User: Which surface of this transcriptional regulator does the nanobody cover?

Target: MSENRVTAAFEAAREKFDSFATVCGILDISNAYAYHVMKEGEMSLPCALKMEIILEGDITWRELCPRQAAKIDVVKERMTIAL

Starting nanobody: QVQLQESGGGLVQAGGSLRLSCAASERTLDLYAIGWFRQGPGKEREFAAAIGRGGRRTYYADSVKGRFTISRDNDKNTVYLQMNSLKPDDTAVYYCAAGDTLVRRRQTDGDGYDYWGQGTQVTVSS

Here is the predicted structure of the unmutated complex.
């Protein structure tokens, strides 16, 4: 069974930057927050966008915050119907 | 299930160039990291090159760095391996592989790939 996408993203980022602390610094988050979001499989939208950028599009923000992505899709669907 | 098909192999003189293509049966290749591996006569399969889903993160084995270039065109659902300055030691069956993996180690070790092509023969003569 695959790890969740958040955990895989942190592993990939750690490989790229050679330090977990450096990754957290780039994302502007604490170590504790990083472990929390890896456990939950959901990071904040701003953090997810930063991760997508540093991993150069190899993962999407939607994969890193799937619950937030679902909420956004509901809004987009409603706006499509109104148009 | 994704079926991968390599093409572009053949016989070429040393110093020549070839471009290999890896295409998928479905238009979902953009969901995967793609790796190229090769197996020479009497040798174990070895990593050659890999490209991430986004098309920007690339990795090369030291033996091919500077001579091979991996790229992807997601609109054509295809990944390419441009091989320049070919040497007899590059003679091998070349395999493309696809997997949903982010981690460099798994992309280069080959354990991050779920789908493998049948291979295309590249032969480099002196």
């Amino acid at each position: 069974m695959s790890e969740n996408r958040v955990t895989a993203a942190f592993e990939a980022a750690r490989e790229k930057f050679d330090s977990f602390a450096t990754v957290c610094g780039i994302l502007d988050i604490s170590n504790a927050y990083a472990y929390h979001v890896m456990k939950e499989g959901e990071m904040s939208l701003p953090c997810a966008l930063k991760m997508e950028i540093i991993l150069e599009g190899d993962i999407t923000w939607r994969e890193l915050c799937p619950r937030q992505a679902a909420k956004i899709d509901v809004v987009k669907e409603r706006m499509t119907i109104a148009l | 299930q994704v079926q991968l098909q390599e093409s572009g192999g053949g016989l070429v003189q040393a110093g020549g160039s070839l471009r290999l293509s890896c295409a998928a049966s479905e238009r979902t290749l953009d969901l995967y990291a793609i790796g190229w591996f090769r197996q020479g006569p009497g040798k174990e399969r070895e990593f050659a090159a890999a490209i991430g889903r986004g098309g920007r993160r690339t990795y090369y084995a030291d033996s091919v760095k500077g001579r091979f270039t991996i790229s992807r065109d997601n609109d054509k659902n295809t990944v390419y391996l441009q091989m320049n300055s070919l040497k007899p030691d590059d003679t091998a069956v070349y395999y493309c592989a696809a997997g949903d993996t982010l981690v460099r180690r798994r992309q280069t070790d080959g354990d991050g790939y779920d789908y493998w092509g049948q291979g295309t023969q590249v032969t480099v003569s002196s």

Model: A largely acidic one. The nanobody's CDR2 meets the target's loop from Glu56 to Ile59, flanked by helical Leu55 and Glu63. CDR3 lies along the target helix bearing Arg5, Ala8, Ala9, Glu11 and Glu15. Numbering is sequential along each chain, not by an antibody scheme. All structures and binding outcomes here are computed predictions, not assay measurements.

User: Is the nanobody mutant with G54R, R57D and D100E an upgrade or a downgrade?

Model: A large predicted downgrade, with no reliable binding pose. In the starting design, Gly54's backbone hydrogen-bonds to target Asp58, Arg57 forms a salt bridge with that aspartate, and CDR3's Asp100 pairs with target Arg5. Reversing the charge at 57 plausibly brings repulsion, though any of the replacements could contribute.

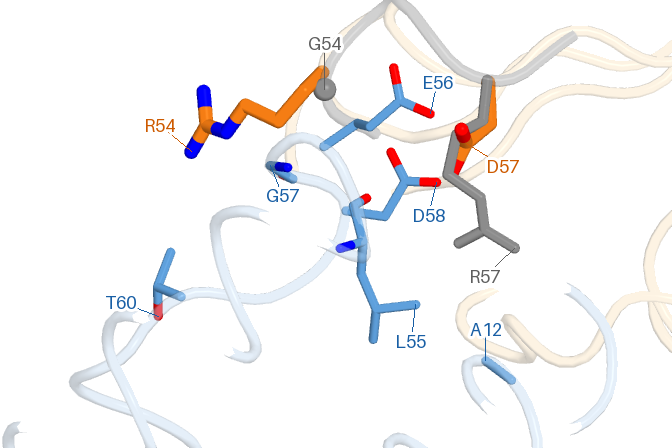
R57D and G54R overlaid on the earlier pose near target Glu56 and Asp58, with old side chains gray, new ones orange and target residues blue. Here and below, any dashes link polar atoms that lie close in one sampled model; the text counts only contacts that most of the models share.

User: If we introduce R57H, V103S and R104T, should we expect improvement?

Model: No, expect a steep decline. Histidine is a shorter, mostly neutral substitute for Arg57, which also rests against target Leu55 and Glu56. In CDR3, Val103 touches target Glu11 and Glu15, and Arg104's backbone bonds to Glu15. The mutant cannot be placed with confidence, so its contacts are unknown.

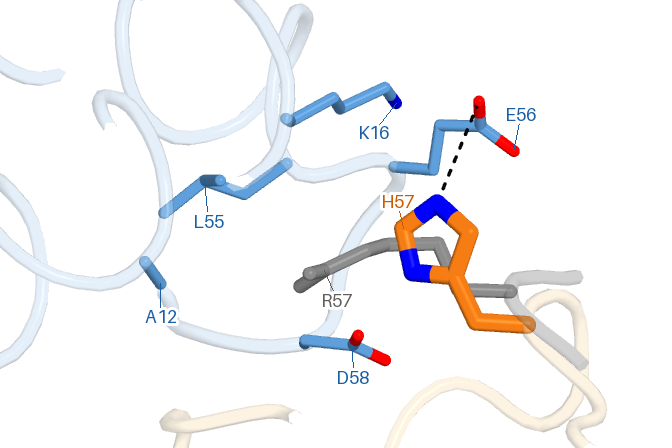
R57H beside target Leu55, Glu56 and Asp58.

User: Verdict on R53Q, R56S and R104S?

Model: Strongly detrimental in the prediction, which settles on no pose. In CDR2, Arg53 contacts target Asp58 and pairs with Glu63, while Arg56 leans on target Glu56. Removing three positive charges probably weakens attraction to this acidic surface.

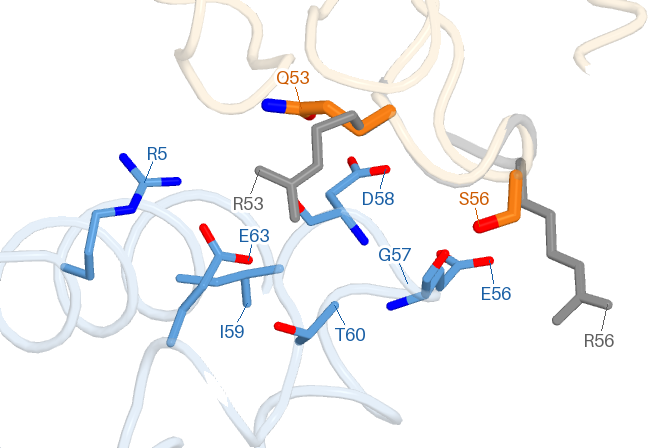
R53Q and R56S overlaid on the earlier pose, near target Glu56, Asp58 and Glu63.

User: Do G52K, R56H and R104Y make an upgrade or a downgrade?

Model: A big modelled downgrade, leaving the pose uncertain. CDR2's Gly52 only grazes target Asp58. Lysine offers a complementary charge but may lack room, and the arginines near target Glu56 and Glu15 disappear at the same time.

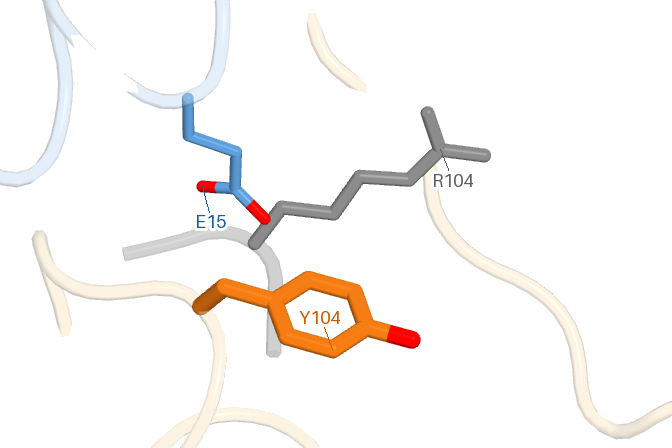
R104Y beside target Glu15.

User: Should we expect R53Y with R57L to help?

Model: No, expect a sharp decline and no dependable pose. Tyrosine and leucine can cover surface, but neither can reproduce the arginines' salt bridges to target Glu63 and Asp58. That suggests charge matters here.

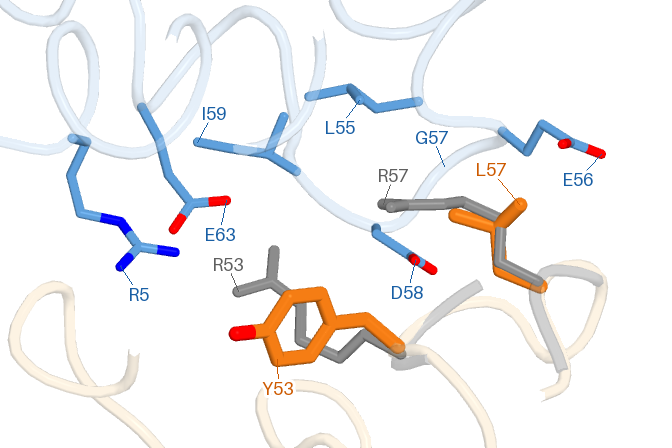
R53Y and R57L overlaid on the earlier pose, near target Leu55, Asp58 and Glu63.

User: Your verdict on R57V, V103Q and R104Y?

Model: Predicted to be very detrimental, with the placement unresolved. Valine lacks Arg57's reach and charge for target Asp58. The CDR3 replacements alter residues facing target Glu11 and Glu15, so the causes cannot be separated.

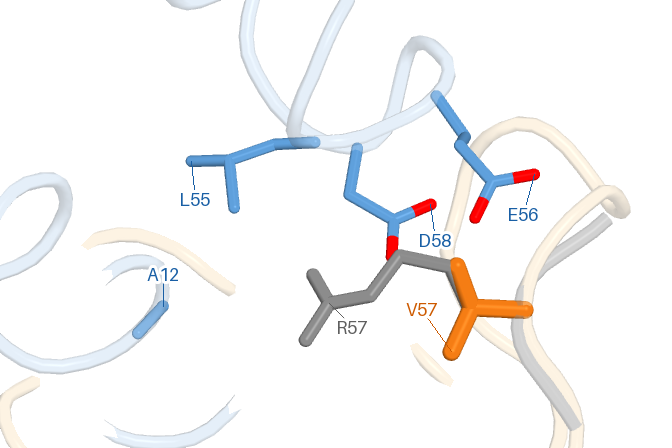
R57V overlaid on the earlier pose, beside target Leu55, Glu56 and Asp58.

User: R57N with L102W: upgrade or downgrade?

Model: A predicted downgrade, milder than the earlier ones, though still without a trustworthy pose. CDR3's Leu102 nestles among target Ala8, Ala9, Asp58 and Ile59. Tryptophan might be too large there, but asparagine also gives up the salt bridge at 57.

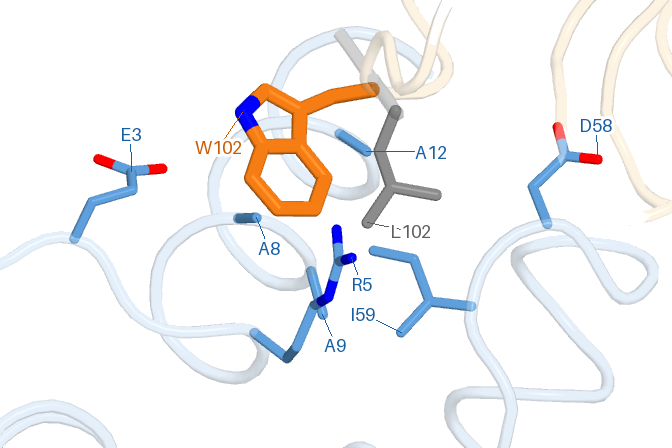
L102W among target Ala8, Ala9, Asp58 and Ile59.

User: With R56K, T101D and L102F, should the binder improve?

Model: Yes, improvement is expected, and this mutant becomes the current lead. Phe102 keeps leucine's neighbours and also reaches target Arg5, Ala12 and Leu55, suggesting that the ring fills this mostly nonpolar patch better. Lys56 still rests on target Glu56, and position 101 makes no lasting contact before or after.

Elsewhere, Arg53 gains a hydrogen bond to the target's Asp58 backbone, Asp100's backbone bonds to target Arg5, and Val103 trades target Glu15 for Ala8. Phenylalanine is a likely contributor, but it is not tested alone.

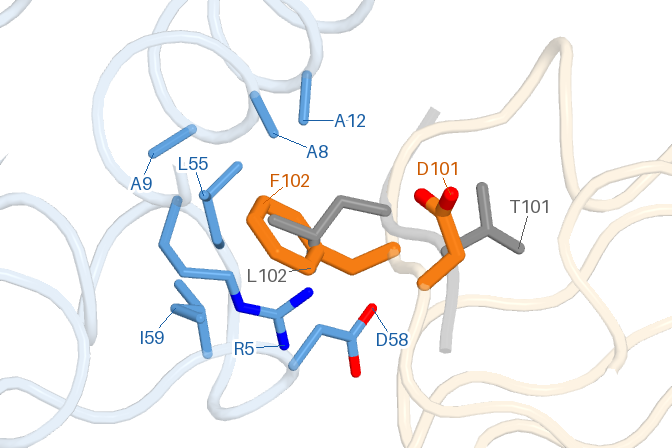
L102F and T101D, with target Ala8, Ala9, Ala12, Leu55 and Ile59.

User: Verdict on G54T, F102I and V103Y in that new lead?

Model: Heavily detrimental, by the prediction, and no clear pose emerges. Isoleucine probably covers less of the patch than Phe102. Threonine adds a branched side chain beside target Asp58, and tyrosine adds bulk by target Ala8 and Glu11, so crowding is also possible.

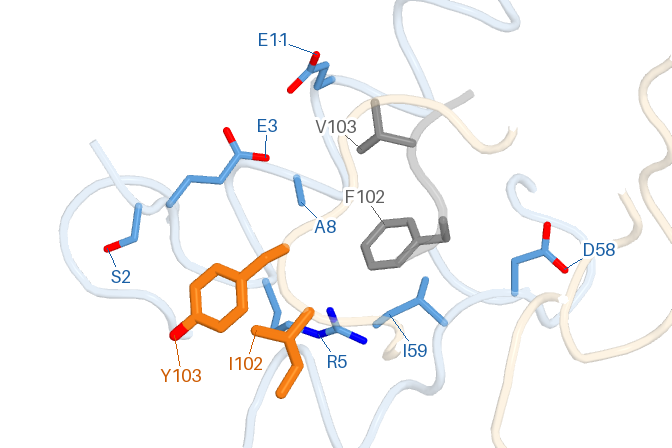
F102I and V103Y overlaid on the earlier pose, near target Ala8, Glu11 and Ile59.

User: Is G54S with Q107L an upgrade or a downgrade?

Model: A predicted upgrade, and both replacements carry forward. Ser54 keeps glycine's backbone bond to target Asp58, adds hydrogen bonds to Asp58 and the Glu56 backbone, and touches target Gly57. A small hydroxyl side chain seems to suit this loop. CDR3 position 107 has no persistent contact either way, so serine is the likelier cause. The gain comes despite Asp100 sitting near the like-charged target Glu63.

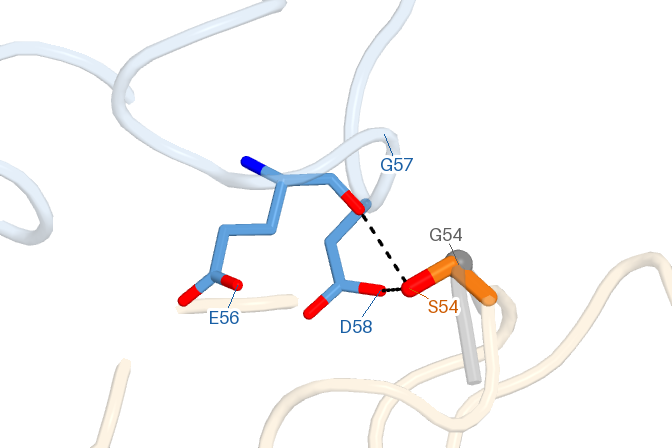
G54S against target Glu56, Gly57 and Asp58.

User: If we add D100L and R105Y, should we expect better binding?

Model: No, expect a decline. Leu100 escapes the like charge of target Glu63 and keeps the backbone bond to Arg5, but loses the salt bridge with it. CDR3's Tyr105 keeps its backbone bond to target Glu15, while the lead's salt bridge with Glu11 becomes a hydrogen bond and surface contact. Neutral contacts apparently do not repay the lost charge pairs.

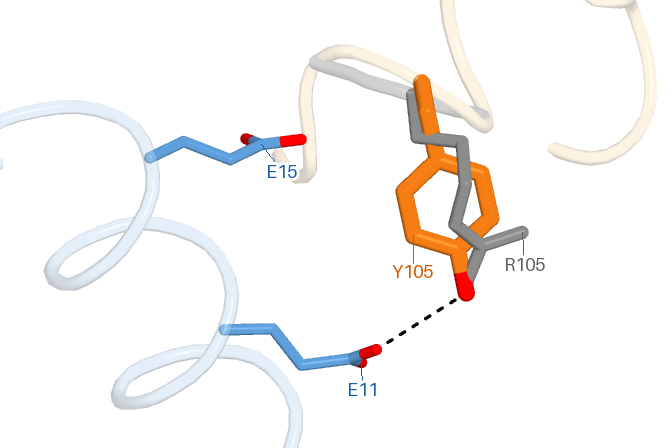
R105Y beside target Glu11 and Glu15.

User: Verdict on Y59F, G99S and V103R?

Model: Severely detrimental in the model, with no convincing pose. Neither CDR2's Tyr59 nor CDR3's Gly99 steadily touches the target, and arginine at 103 looks chemically reasonable beside target Glu11. The contacts do not explain this result, though the first two replacements might disturb the nanobody's loop shapes.

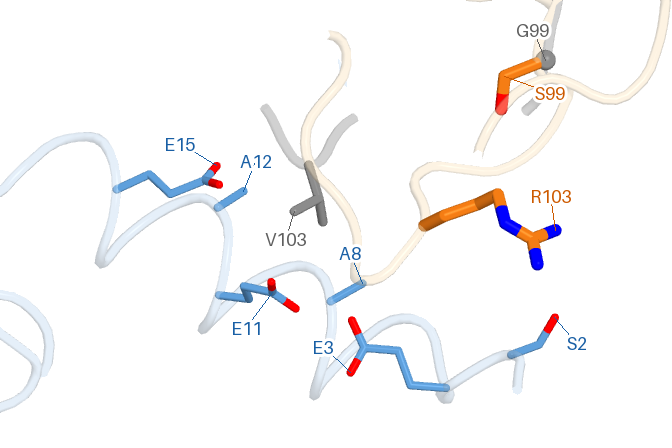
V103R and G99S overlaid on the earlier pose, near target Glu3, Ala8 and Glu11.

User: G52A, S54Y and R106Y: an upgrade or a downgrade?

Model: A major predicted downgrade, with the binding position in doubt. Tyrosine is probably too bulky to copy Ser54's hydrogen bonds, and alanine adds a methyl near target Asp58. CDR3's Arg106 also surrenders the salt bridges it makes with target Glu3 and Glu11 in the current lead.

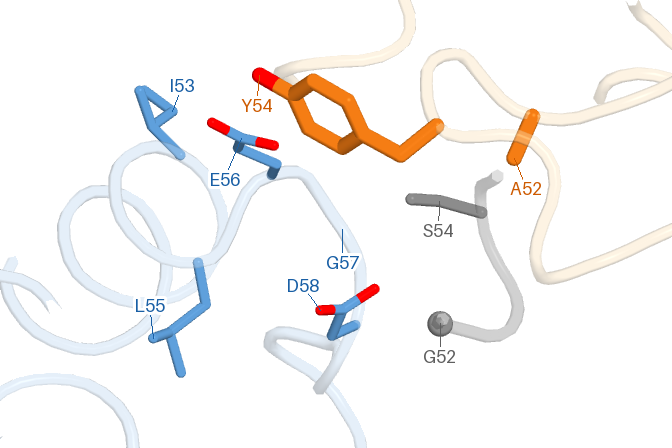
S54Y and G52A near target Glu56, Gly57 and Asp58.

User: Should G52E, S54T and F102P bring an improvement?

Model: No, expect a large decline, without a credible pose. Glutamate puts negative charge near target Asp58, and threonine keeps the hydroxyl at 54 but adds a methyl. Proline removes the ring spanning the target's nonpolar patch and constrains the CDR3 backbone. Any of these could hurt.

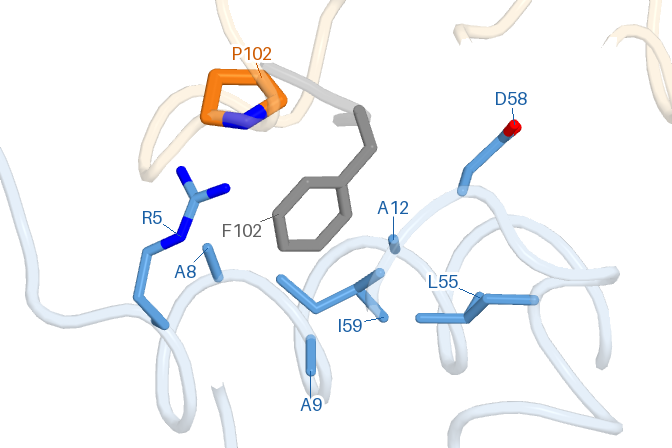
F102P overlaid on the earlier pose, among target Ala8, Ala12, Leu55 and Ile59.

User: What is the verdict on S54W, R57H and R106P?

Model: Highly detrimental as computed, and the pose is undetermined. Tryptophan likely crowds the target loop where serine fits. The other replacements remove arginines that pair with target Asp58, Glu3 and Glu11.

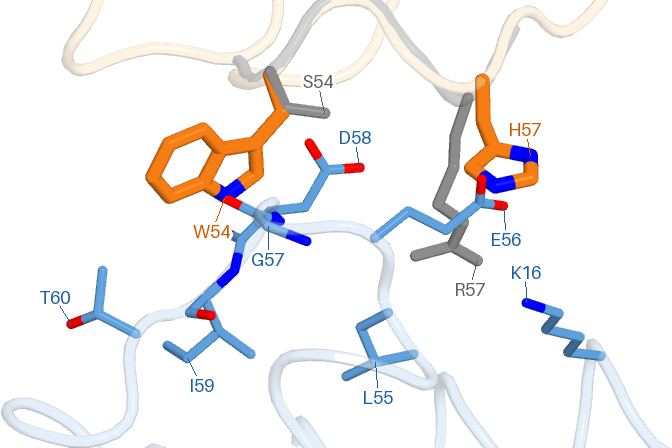
S54W and R57H overlaid on the earlier pose, near target Glu56, Gly57 and Asp58.

User: Do D30S, V103R and D109R amount to an upgrade or a downgrade?

Model: A predicted upgrade, making this the current lead. Arg103 keeps valine's contacts with target Ala8 and Glu11, reaches Ala12, and forms salt bridges with Glu3 and Glu11. Position 30 in CDR1 and position 109 in CDR3 make no regular target contact, though the added net positive charge may help. Phe102 and the Asp100 backbone lose contact with target Arg5, and Asp100 is no longer close to target Glu63.

V103R also appears in the poorly rated mutant with Y59F and G99S, so the accompanying replacements evidently matter.

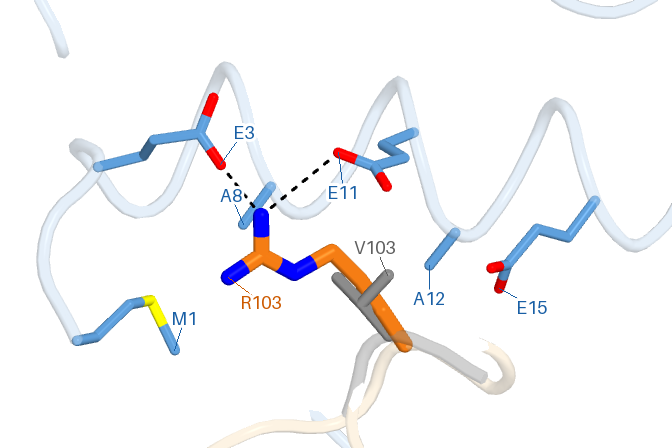
V103R among target Glu3, Ala8, Glu11 and Ala12.

User: If we introduce S54F and R104E, should we expect a gain?

Model: No, expect a marked decline, with no well-defined pose. Phenylalanine has no hydroxyl to replace Ser54's. Arg104 bonds to target Glu15 through its backbone, which glutamate could do too, but the new negative charge may be repelled.

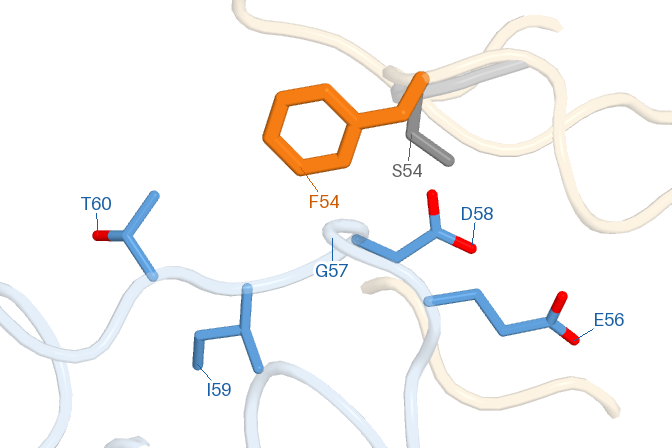
S54F overlaid on the earlier pose, beside target Glu56, Gly57 and Asp58.

User: Verdict on D100R with D101Q?

Model: Predicted to be strongly detrimental. Arg100 gains a salt bridge with target Glu63 and a backbone bond to Arg5, but forfeits aspartate's salt bridge with Arg5. Gln101 loses the contact Asp101 now makes with target Met1, and Arg53 loses its bond to the target's Asp58 backbone. Extra positive charge apparently does not help everywhere.

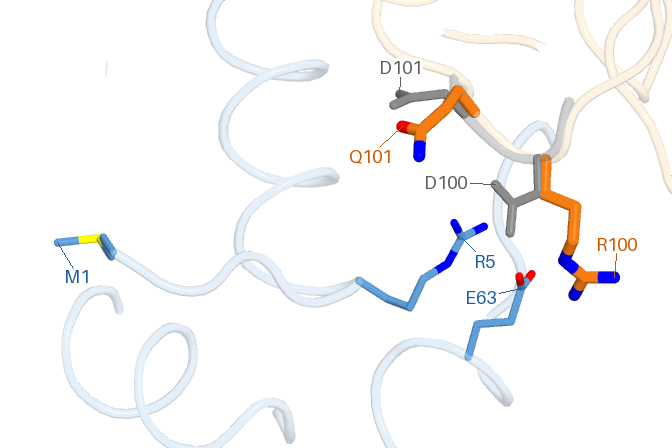
D100R and D101Q with target Met1, Arg5 and Glu63.

User: Are R57Q, D100G and R103T an upgrade or a downgrade?

Model: A large modelled downgrade, with no secure pose. The original residues pair with target Asp58, Arg5, and Glu3 and Glu11, respectively. Their neutral replacements cannot form salt bridges, which probably loosens both loops' hold.

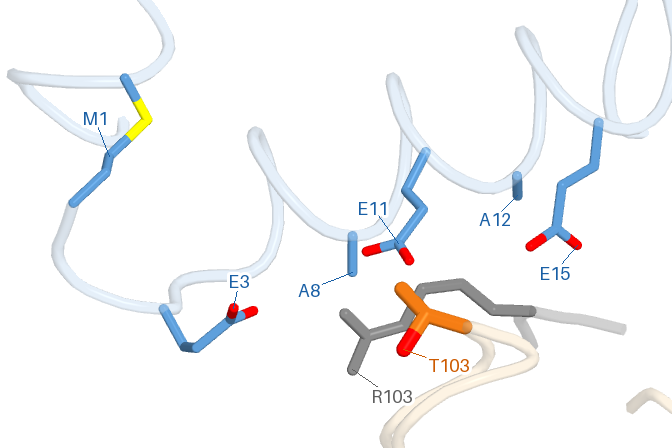
R103T near target Glu3, Ala8 and Glu11.

User: Which design is best overall, and what does this target want?

Model: The best carries D30S, G54S, R56K, T101D, L102F, V103R, Q107L and D109R. It is predicted to bind far better than the start, with a confidently modelled interface.

Final nanobody: QVQLQESGGGLVQAGGSLRLSCAASERTLSLYAIGWFRQGPGKEREFAAAIGRSGKRTYYADSVKGRFTISRDNDKNTVYLQMNSLKPDDTAVYYCAAGDDFRRRRLTRGDGYDYWGQGTQVTVSS

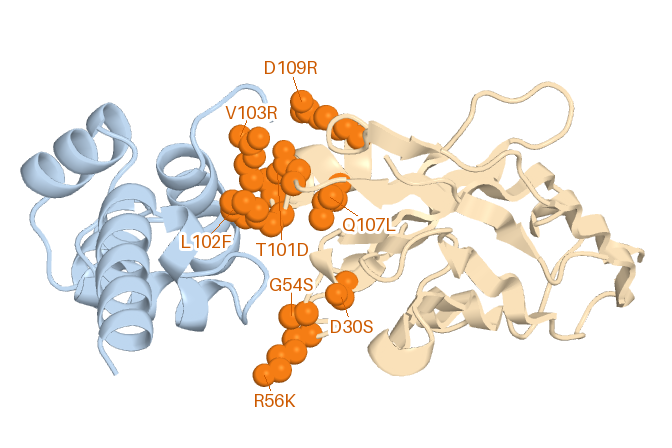
The final complex, with the target pale blue, the binder pale orange and side chains that differ from the start as orange spheres.

In CDR2, the predictions favor arginines at 53 and 57, pairing with target Glu63 and Asp58, and lysine or arginine at 56 against target Glu56. At 54 they favor serine, small enough to hydrogen-bond closely with the target loop.

In CDR3, they favor phenylalanine at 102, over target Ala8, Ala9, Ala12, Leu55 and Ile59. Arginines at 103 and 105 meet the target's Glu3 and Glu11, and the backbone of 104 and 105 holds target Glu15. Position 100 is best left as aspartate, facing target Arg5.

The predictions disfavor removing these charge pairs, putting branched or bulky residues at 54, enlarging Gly52, and placing isoleucine, proline or tryptophan at 102. Every mutant combines replacements, so these preferences for individual positions remain inferences.